# Mutations in an antibody Fv against an Andreprevotia Hpt domain-containing protein

The target is an Hpt domain-containing protein from Andreprevotia.

Target sequence: MFDPREELASIEATFVQLQQLLGMDMRGELLEAYFVTQDECLKRLAQALYAANSNEAVEAAHKLKGAAAQLGAAHMSVLCSQVEQHARAGRLDEVRRQWPPMSELAGQLGQALKR

Starting Fv, numbered sequentially along each chain: VH: QVQLVESGGGLIQPGGSLRLSCAVSGFRGRKLLITWVRQAPGKGLEWVSVIAYNDNAYYADSVVGRFTISRDNSKNTLYLQMNSLRAEDTAVYYCASIELSKALGWKIGYWGQGTLVTVSS VL: DIQMTQSPSTLSASVGDRVTITCRASQSIYTFLAWYQQKPGKAPKLLIYDDTTLQSGVPSRFSGSGSGTEFTLTISSLQPDDFATYYCQQALQFPGITFGQGTKVDIK

Co-folded model of the target and the binder:
């Protein structure tokens, strides 16, 4: 069970680090880019599961894992890593079981950060 | 529509100094960082320096202590002051824009034409 | 620092050939890889970013693939305009951008 407060705190730490490094608030640009990527990757993953396309599931999960890592969305990154590992092994039934918690986390991040 | 124009290159003796300029235009509404990248003759690309929006500066190890990056916002121009020049500093110097992609990767979208610095006795 | 190693350093090819260039990162960079083309006397030009996304105006014969530590640039049917040097760049860490050493594609 992921804790939304821990995920949001990790994301906030990333914004603080970048502001210290670059001297400006990057929050808006990072969040816009992240949610475009999250939506695209989740759509790709859903389509890959429907088509039973393990390779496309791997690619979608891996891309979202990278975007989550850059944002500091640590729990999303872990979920993406698990999906990627199962997809590489051809275990799409395990990927489908991980879809509901991944989708829920994505929705919670949207509600907390898009506002 | 972003344009980056370098100037100030030339021939200089070892130990000498030279100041490069990068005139920047056309990136209204974008959050771009401008950096220096150099390329020695027949060699690959090497990142040199970047200046942050708060004027914090970062340098490659090969130039730290000898080069200083600065900015004049009234002229939309960046400068690279190069001191204590060495033969290995001979290169084409590019200014370039660094951008954040939609996947959150750092890419170089625009490059200037480059200016040649030759350090030779 | 993330080291980027390209192979081969040089290759010779004919118009119409399929050309493949590889790039290895010293640690995982996920999909954060860019490819640049450079012709003699000119600045580099962005071809591909985020591993597989073509920059606007880049012909579809160019494609990128791979992830993690190993990446490939493919030119499906080499054209005369494609004889150039190609560089990969890790796009994960900034400041501290690093490039591969380059791959020169020469006419056979």
């Amino acid at each position: 069970m992921f804790d939304p407060r821990e995920e949001l705190a990790s994301i906030e730490a990333t914004f603080v680090q970048l502001q210290q490094l670059l001297g400006m608030d990057m929050r808006g640009e990072l969040l816009e880019a992240y949610f475009v990527t999250q939506d695209e990757c989740l759509k790709r993953l859903a389509q890959a599961l429907y088509a039973a396309n393990s390779n496309e599931a791997v690619e979608a999960a891996h891309k979202l894992k990278g975007a989550a890592a850059q944002l500091g969305a640590a729990h999303m990154s872990v979920l993406c890593s698990q999906v990627e590992q199962h997809a590489r092994a051809g275990r799409l039934d395990e990927v489908r079981r991980q879809w509901p918690p991944m989708s829920e986390l994505a929705g919670q991040l949207g509600q907390a950060l898009k506002r | 529509q972003v344009q980056l124009v370098e100037s100030g290159g030339g021939l200089i003796q070892p130990g000498g100094s030279l100041r490069l300029s990068c005139a920047v235009s056309g990136f209204r509404g974008r959050k771009l960082l401008i950096t220096w990248v150099r390329q020695a003759p027949g060699k690959g690309l090497e990142w040199v320096s970047v200046i942050a929006y708060n004027d914090n500066a970062y340098y490659a190890d090969s130039v730290v202590g000898r080069f200083t990056i600065s900015r004049d916002n009234s002229k939309n121009t960046l400068y690279l002051q190069m001191n204590s020049l060495r033969a290995e500093d001979t290169a084409v110097y590019y200014c370039a824009s660094i951008e954040l992609s939609k996947a959150l990767g750092w890419k170089i979208g625009y490059w200037g034409q480059g200016t040649l610095v030759t350090v030779s006795s | 620092d993330i080291q980027m190693t390209q192979s081969p350093s040089t290759l010779s090819a004919s118009v119409g050939d399929r050309v493949t260039i590889t790039c290895r990162a010293s640690q995982s960079i996920y999909t954060f890889l860019a490819w640049y083309q450079q012709k003699p006397g000119k600045a580099p030009k962005l071809l591909i970013y985020d591993d597989t996304t073509l920059q606007s105006g880049v012909p579809s014969r160019f494609s990128g693939s791979g992830s993690g530590t190993e990446f490939t640039l493919t030119i499906s049917s080499l054209q005369p305009d494609d004889f150039a040097t190609y560089y990969c760049q890790q796009a994960l860490q900034f400041p501290g951008i690093t490039f591969g050493q380059g791959t020169k594609v020469d006419i056979k």

All structures and changes in binding described here are computed predictions, not measurements.

1. Following heavy-chain Y53L and light-chain F94R, the binder is predicted to bind much more weakly than the starting design, which remains the baseline. Heavy-chain Tyr53, in CDR-H2, makes a backbone hydrogen bond with target Leu22 and rests against Met24. Light-chain Phe94, in CDR-L3, also meets that leucine. The variant cannot be placed reliably, so its contacts are unknown, though arginine seems a poor partner for such a nonpolar spot.

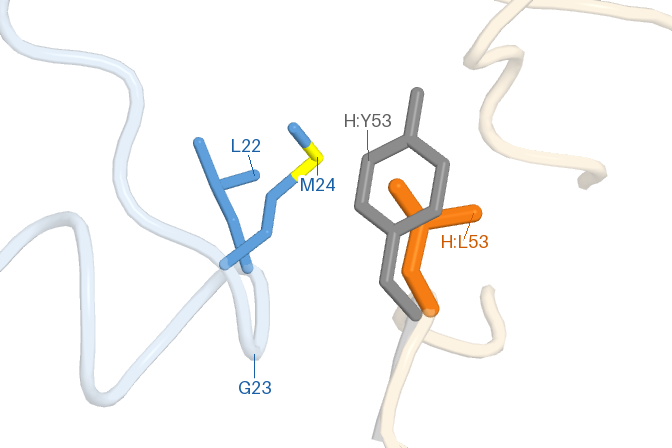
Heavy-chain Y53L near target Leu22, Gly23 and Met24, with the old side chain gray, the new one orange and target residues blue. Dashes in these pictures mark polar contacts in a single prediction; the text follows the consensus of the predictions, so the two can differ.

2. With light-chain Y30M and L92F, predicted affinity falls. In CDR-L1, Tyr30 lies across target Lys65, Gly66 and Ala69 and hydrogen-bonds through its backbone to His62, whereas methionine reaches only Gly66. Light-chain Phe92, in CDR-L3, keeps the leucine's packing and backbone hydrogen bond with target Gln70. Heavy-chain Leu104 also loses target Tyr34. The missing flat ring is a plausible cause, but neither mutation is isolated.

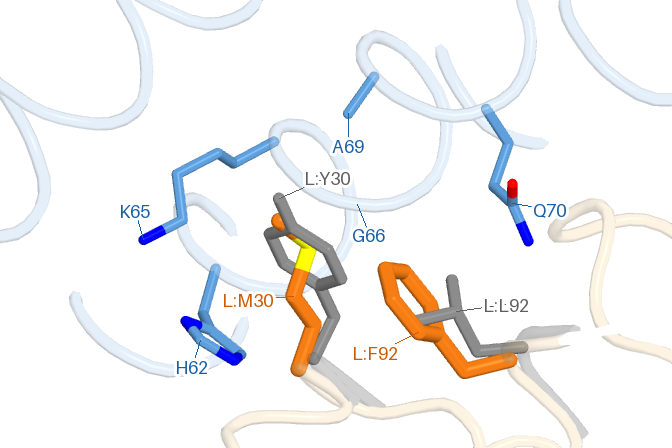
Light-chain Y30M and L92F with target His62, Lys65, Gly66, Ala69 and Gln70.

3. Heavy-chain L100I is expected to bind about as tightly as the baseline and is not kept. This CDR-H3 leucine sits against target Leu30, and isoleucine holds that contact while adding Met26. The two similarly sized hydrophobic side chains appear interchangeable here.

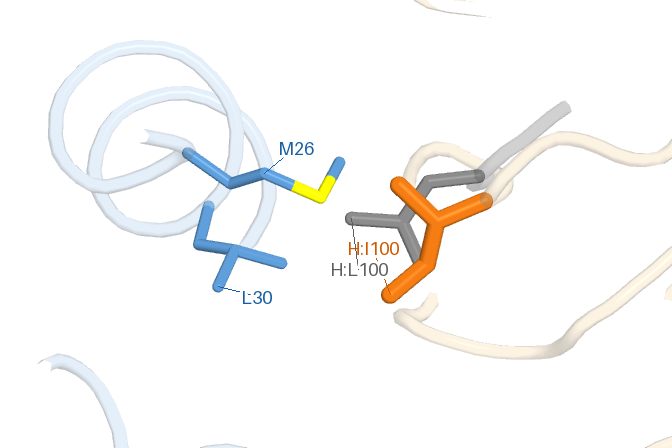
Heavy-chain L100I beside target Met26 and Leu30.

4. For heavy-chain W106R with light-chain L92H, the computed verdict is a large loss. Heavy-chain Trp106, in CDR-H3, covers target Leu22, and light-chain Leu92 engages target Gln70. Neither replacement holds a lasting contact. Heavy-chain Leu100 and Lys102 and light-chain Pro95 also lose contacts, although heavy-chain Lys31 gains a salt bridge to target Glu29. Trading a broad hydrophobic ring for a charge may contribute.

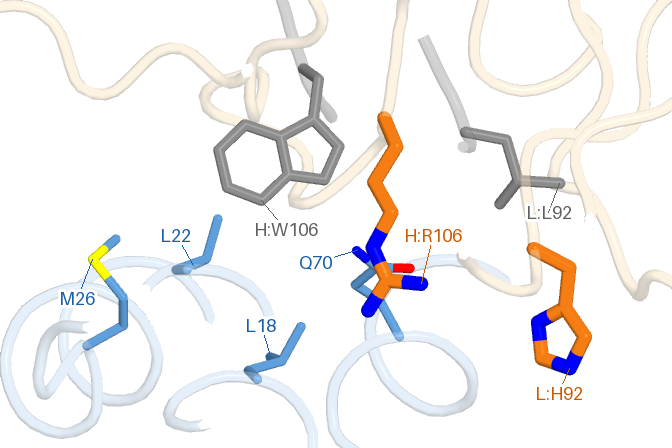
Heavy-chain W106R and light-chain L92H with target Leu18, Leu22, Met26 and Gln70.

5. Following heavy-chain Y53F and light-chain L92K, the binder is predicted to bind more strongly, and this becomes the baseline. Heavy-chain Phe53 keeps the backbone bond to target Leu22 and the contact with Met24, so the hydroxyl looks dispensable. Light-chain Lys92 retains its backbone bond to target Gln70 but stops packing against it, and light-chain Phe94 leaves target Leu22. These contacts do not explain the gain, and neither mutation can be credited alone.

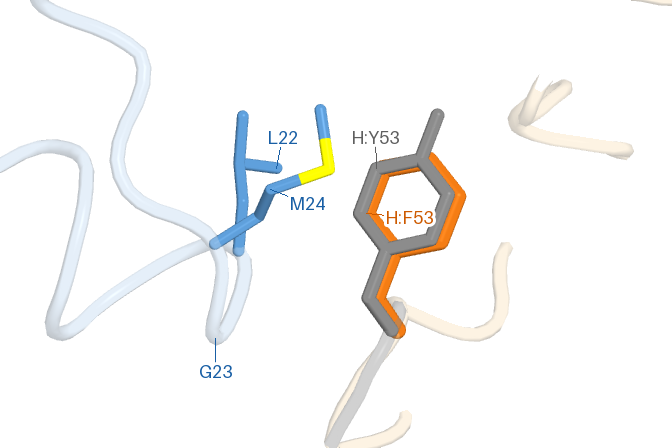
Heavy-chain Y53F beside target Leu22, Gly23 and Met24.

6. With heavy-chain L104I and light-chain Y30N, modelled affinity falls sharply. Heavy-chain Leu104, in CDR-H3, nestles among target Leu30, Tyr34, Gln70 and Leu71. Isoleucine, which branches closer to the backbone, misses Tyr34 but keeps the rest, including a backbone bond to Gln70. Light-chain Asn30 only grazes target Ala69, giving up the tyrosine's broad contact and its bond to His62. Heavy-chain Lys102 also loses its backbone bond to target Thr37. Poorer fit at either mutated site could be responsible.

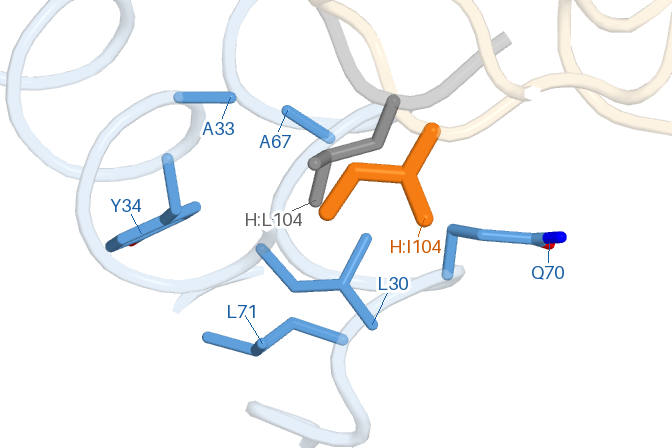
Heavy-chain L104I among target Leu30, Tyr34, Gln70 and Leu71.

7. Heavy-chain N54W with light-chain Y30F is expected to bind far more loosely than the baseline. Heavy-chain Asn54, in CDR-H2, lies against target Gly23, while light-chain Tyr30 spans target Lys65, Gly66 and Ala69. No dependable binding arrangement emerges for the variant. Tryptophan may be too bulky so near the target's backbone, but the lost tyrosine hydroxyl could also matter.

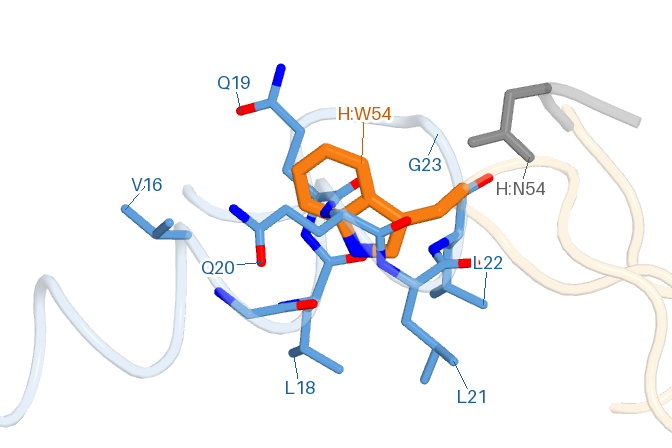
Heavy-chain N54W, laid onto the earlier design's pose, near target Gln20, Leu21, Leu22 and Gly23.

8. For heavy-chain N54K alone, the computed verdict is a large loss. Lysine gives up the asparagine's contact with target Gly23 and finds no stable partner, and the binder shifts. Heavy-chain Phe53 moves its backbone bond from target Leu22 to Leu21 and trades Met24 for Gly23. Heavy-chain Ala52 leaves target Leu22, while heavy-chain Leu100 picks up target Leu18. With the tryptophan result, this suggests that position 54 suits a compact side chain.

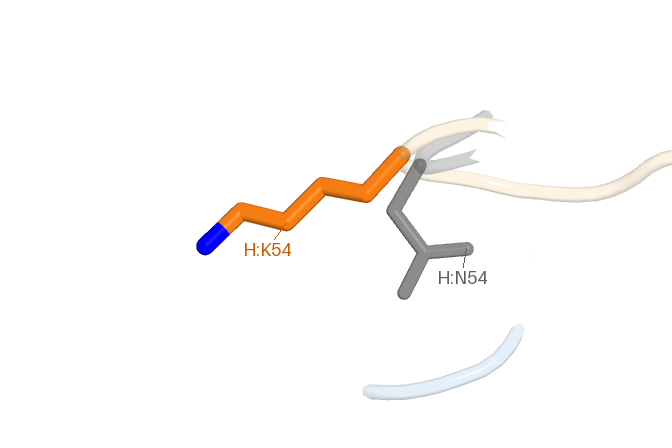
Heavy-chain N54K, with the old binder laid onto the new pose and no target residue near enough to draw.

9. Following light-chain F32W, the binder is predicted to bind much more weakly. Both rings at this CDR-L1 position lie against target Gly66 and Gln70. However, light-chain Lys92 loses its backbone bond to Gln70, while heavy-chain Asn54 gains a hydrogen bond to the backbone of target Gln20. The larger ring may crowd the helix face and unsettle the neighbouring CDR-L3.

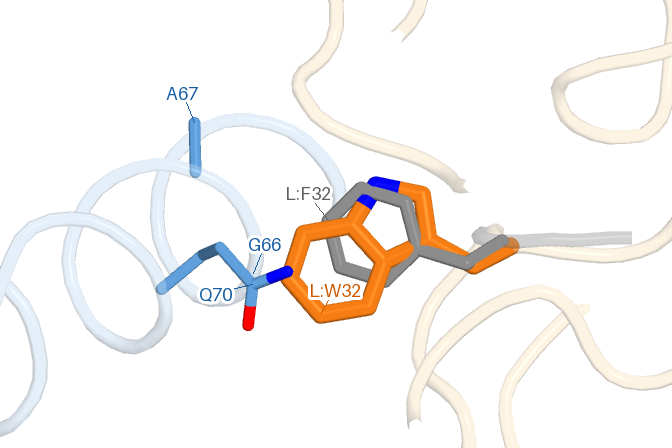
Light-chain F32W against target Gly66, Ala67 and Gln70.

10. With light-chain P95V, predicted affinity rises, and the mutation joins the baseline. The CDR-L3 proline touches target Leu21, whereas valine makes no persistent contact. Instead, neighbouring light-chain Phe94 now settles against both target Leu21 and Leu22. Removing proline's backbone constraint may let the loop present that ring better, which would make the benefit indirect.

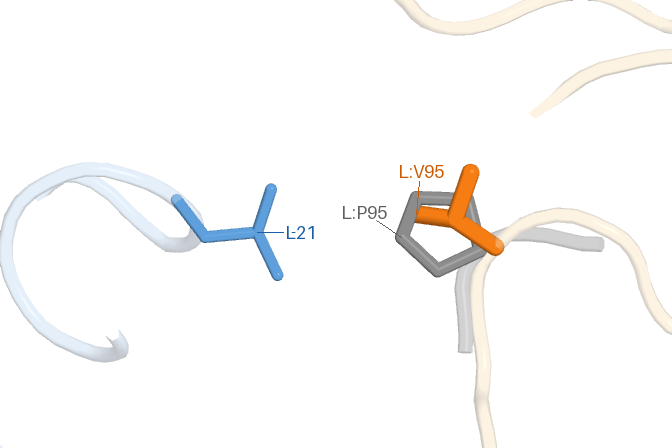
Light-chain P95V near target Leu21.

11. Light-chain T31V with F94W is expected to bind more tightly than the baseline, and both are carried forward. In CDR-L1, Thr31 touches target Lys63, and valine extends the contact to His62. Light-chain Trp94 covers target Leu21 and Leu22, as the phenylalanine does. Light-chain Gly68 loses a backbone bond to target His62. Added nonpolar surface at either site may account for the gain.

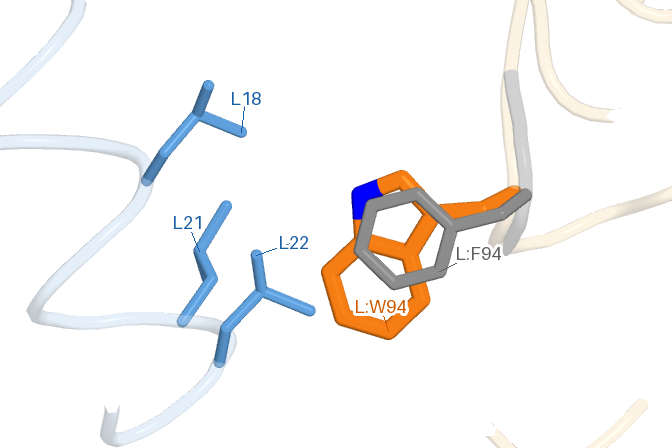
Light-chain F94W with target Leu18, Leu21 and Leu22.

12. For heavy-chain F53G, the computed verdict is roughly neutral, so phenylalanine stays. Glycine loses the ring's contacts with target Leu22 and Met24 but preserves the backbone bond to Leu22. Heavy-chain Leu33 now meets target Met24, and heavy-chain Lys31 and Asn54 hydrogen-bond to the backbones of target Asp25 and Gly23, respectively. These new contacts may compensate for the missing ring.

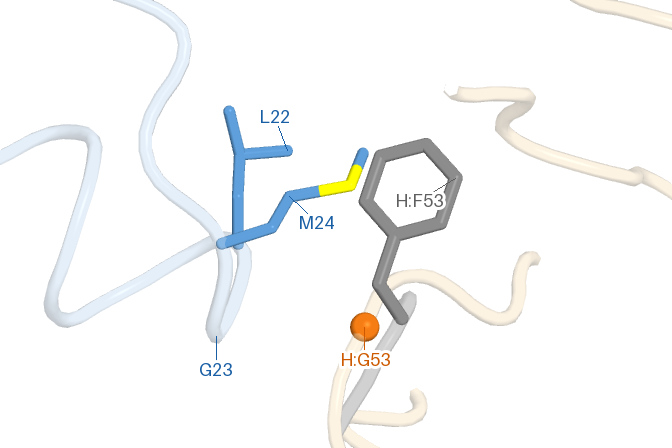
Heavy-chain F53G beside target Leu22, Gly23 and Met24.

13. Following heavy-chain K31N, the binder is predicted to bind about as strongly as before, and the baseline is unchanged. This CDR-H1 lysine touches target Met24 and forms a salt bridge with Glu29. Asparagine keeps only the Met24 contact. The charge pair seems to add little, as is common where water competes for the charges.

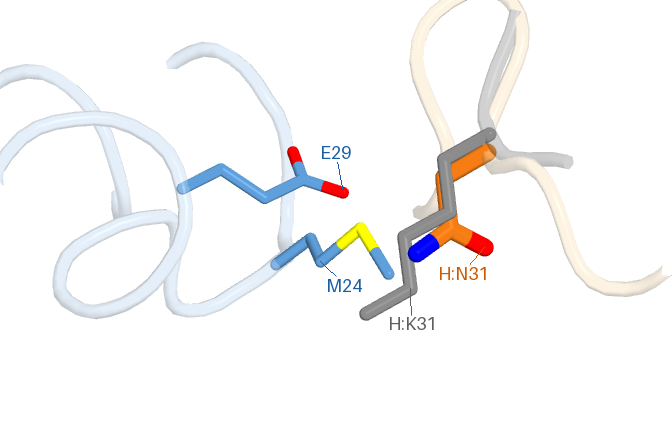
Heavy-chain K31N with target Met24 and Glu29.

14. With heavy-chain F53I and A103R, modelled affinity drops steeply. Ile53 keeps the backbone bond to target Leu22 and the Met24 contact but no longer packs against Leu22. In CDR-H3, Ala103 just brushes target Thr37, Lys63 and Ala67. Arginine forms a salt bridge with target Glu40 but presses against the positively charged Lys63. Heavy-chain Asn54 and Asn56 gain contacts, while heavy-chain Lys31, Leu100 and Lys102 lose some. Since position 53 tolerates glycine, arginine's bulk and charge are the likelier cause, though isoleucine's branching could contribute.

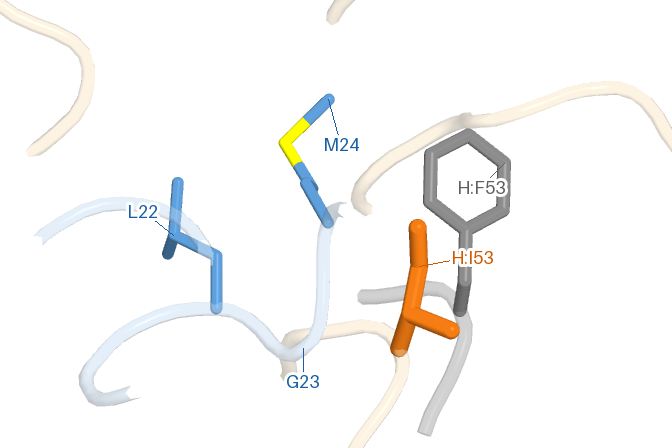
Heavy-chain F53I beside target Leu22, Gly23 and Met24.

15. Heavy-chain L104V with light-chain Y30H is expected to bind more loosely than the baseline. Heavy-chain Val104 keeps target Tyr34 and Gln70, including the backbone bond, but no longer reaches Leu30, Ala33 or Leu71. Light-chain His30 preserves the tyrosine's contacts with target Lys65, Gly66 and Ala69. The contacts therefore point toward an underfilled hydrophobic pocket, although valine is not tested alone.

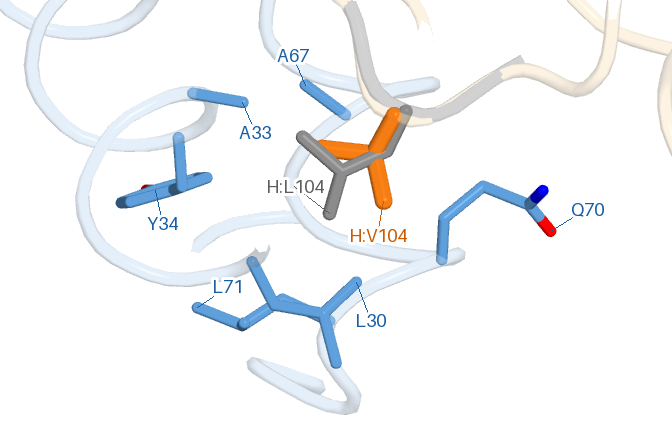
Heavy-chain L104V among target Leu30, Ala33, Tyr34, Gln70 and Leu71.

16. For heavy-chain L100M with S101H, the computed verdict is a large loss. In CDR-H3, methionine meets target Glu29 and Leu30 just as leucine does, and histidine, like serine, only skims target Ala33. Elsewhere, light-chain Val31 loses target Lys63. Such small contact changes do not explain the size of the drop.

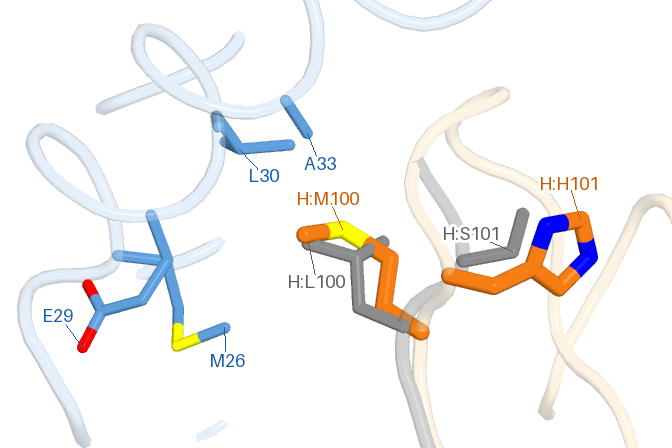
Heavy-chain L100M and S101H with target Met26, Glu29, Leu30 and Ala33.

17. Following heavy-chain L33Y and L104Q, the binder is predicted to bind much more weakly, so neither is kept. In CDR-H1, Tyr33 adds target Met24 to the leucine's contact with Leu22. Heavy-chain Gln104 retains target Tyr34 and Gln70, with the backbone bond, but loses Leu30, Ala33 and Leu71. Heavy-chain Lys31 loses its salt bridge, and heavy-chain Phe53 stops packing against target Leu22. A polar amide probably suits the hydrophobic pocket poorly, and the tyrosine may also crowd its neighbours.

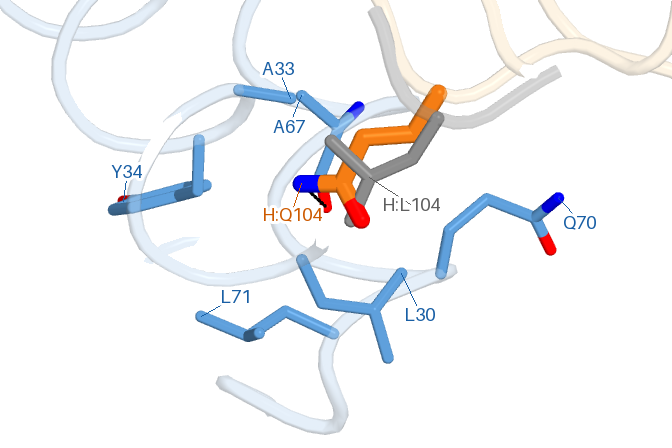
Heavy-chain L104Q among target Leu30, Ala33, Tyr34, Gln70 and Leu71.

The best design is the baseline from trial 11, carrying heavy-chain Y53F and light-chain T31V, L92K, F94W and P95V. Its interface is modelled with confidence, and it is predicted to bind far more strongly than the starting design.

Final sequence: VH: QVQLVESGGGLIQPGGSLRLSCAVSGFRGRKLLITWVRQAPGKGLEWVSVIAFNDNAYYADSVVGRFTISRDNSKNTLYLQMNSLRAEDTAVYYCASIELSKALGWKIGYWGQGTLVTVSS VL: DIQMTQSPSTLSASVGDRVTITCRASQSIYVFLAWYQQKPGKAPKLLIYDDTTLQSGVPSRFSGSGSGTEFTLTISSLQPDDFATYYCQQAKQWVGITFGQGTKVDIK

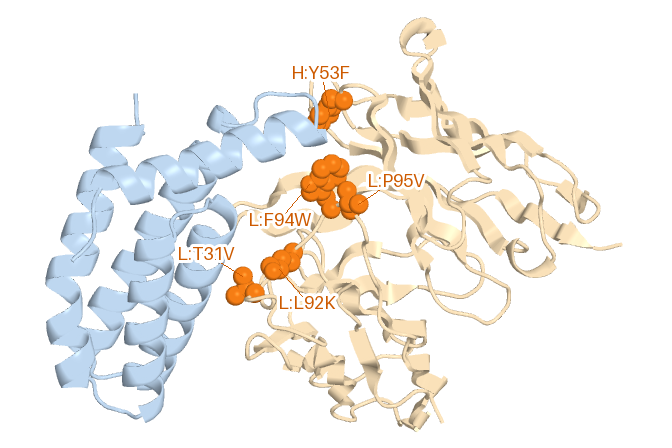
The final complex, with the target pale blue, the binder pale orange and side chains that differ from the start shown as orange spheres.

The predictions favor hydrophobic cover over target Leu21, Leu22 and Met24, supplied by heavy-chain Leu33, Ala52 and Phe53 and light-chain Trp94. Valine is preferred to proline at light-chain 95. Heavy-chain 53 hydrogen-bonds to target Leu22 through its backbone and can do without a ring, while heavy-chain 54 appears to need a compact residue such as asparagine.

On the target's helices, they favor leucine at heavy-chain 104, among target Leu30, Ala33, Tyr34, Gln70 and Leu71, and leucine or isoleucine at heavy-chain 100. Light-chain Tyr30, Val31 and Phe32 cover the face from target His62 to Gln70. Backbone bonds run from heavy-chain Leu104 and light-chain Lys92 to target Gln70, and from heavy-chain Lys102 to target Thr37. Every variant replacing heavy-chain Leu104 or light-chain Tyr30 fares worse, though always with a second mutation present.

The clearest things to avoid are lysine at heavy-chain 54 and tryptophan at light-chain 32. Paired mutations also caution against arginine at light-chain 94 or heavy-chain 103 and 106. Overall, the predictions favor well-fitted nonpolar side chains and preserved backbone hydrogen bonds over added salt bridges.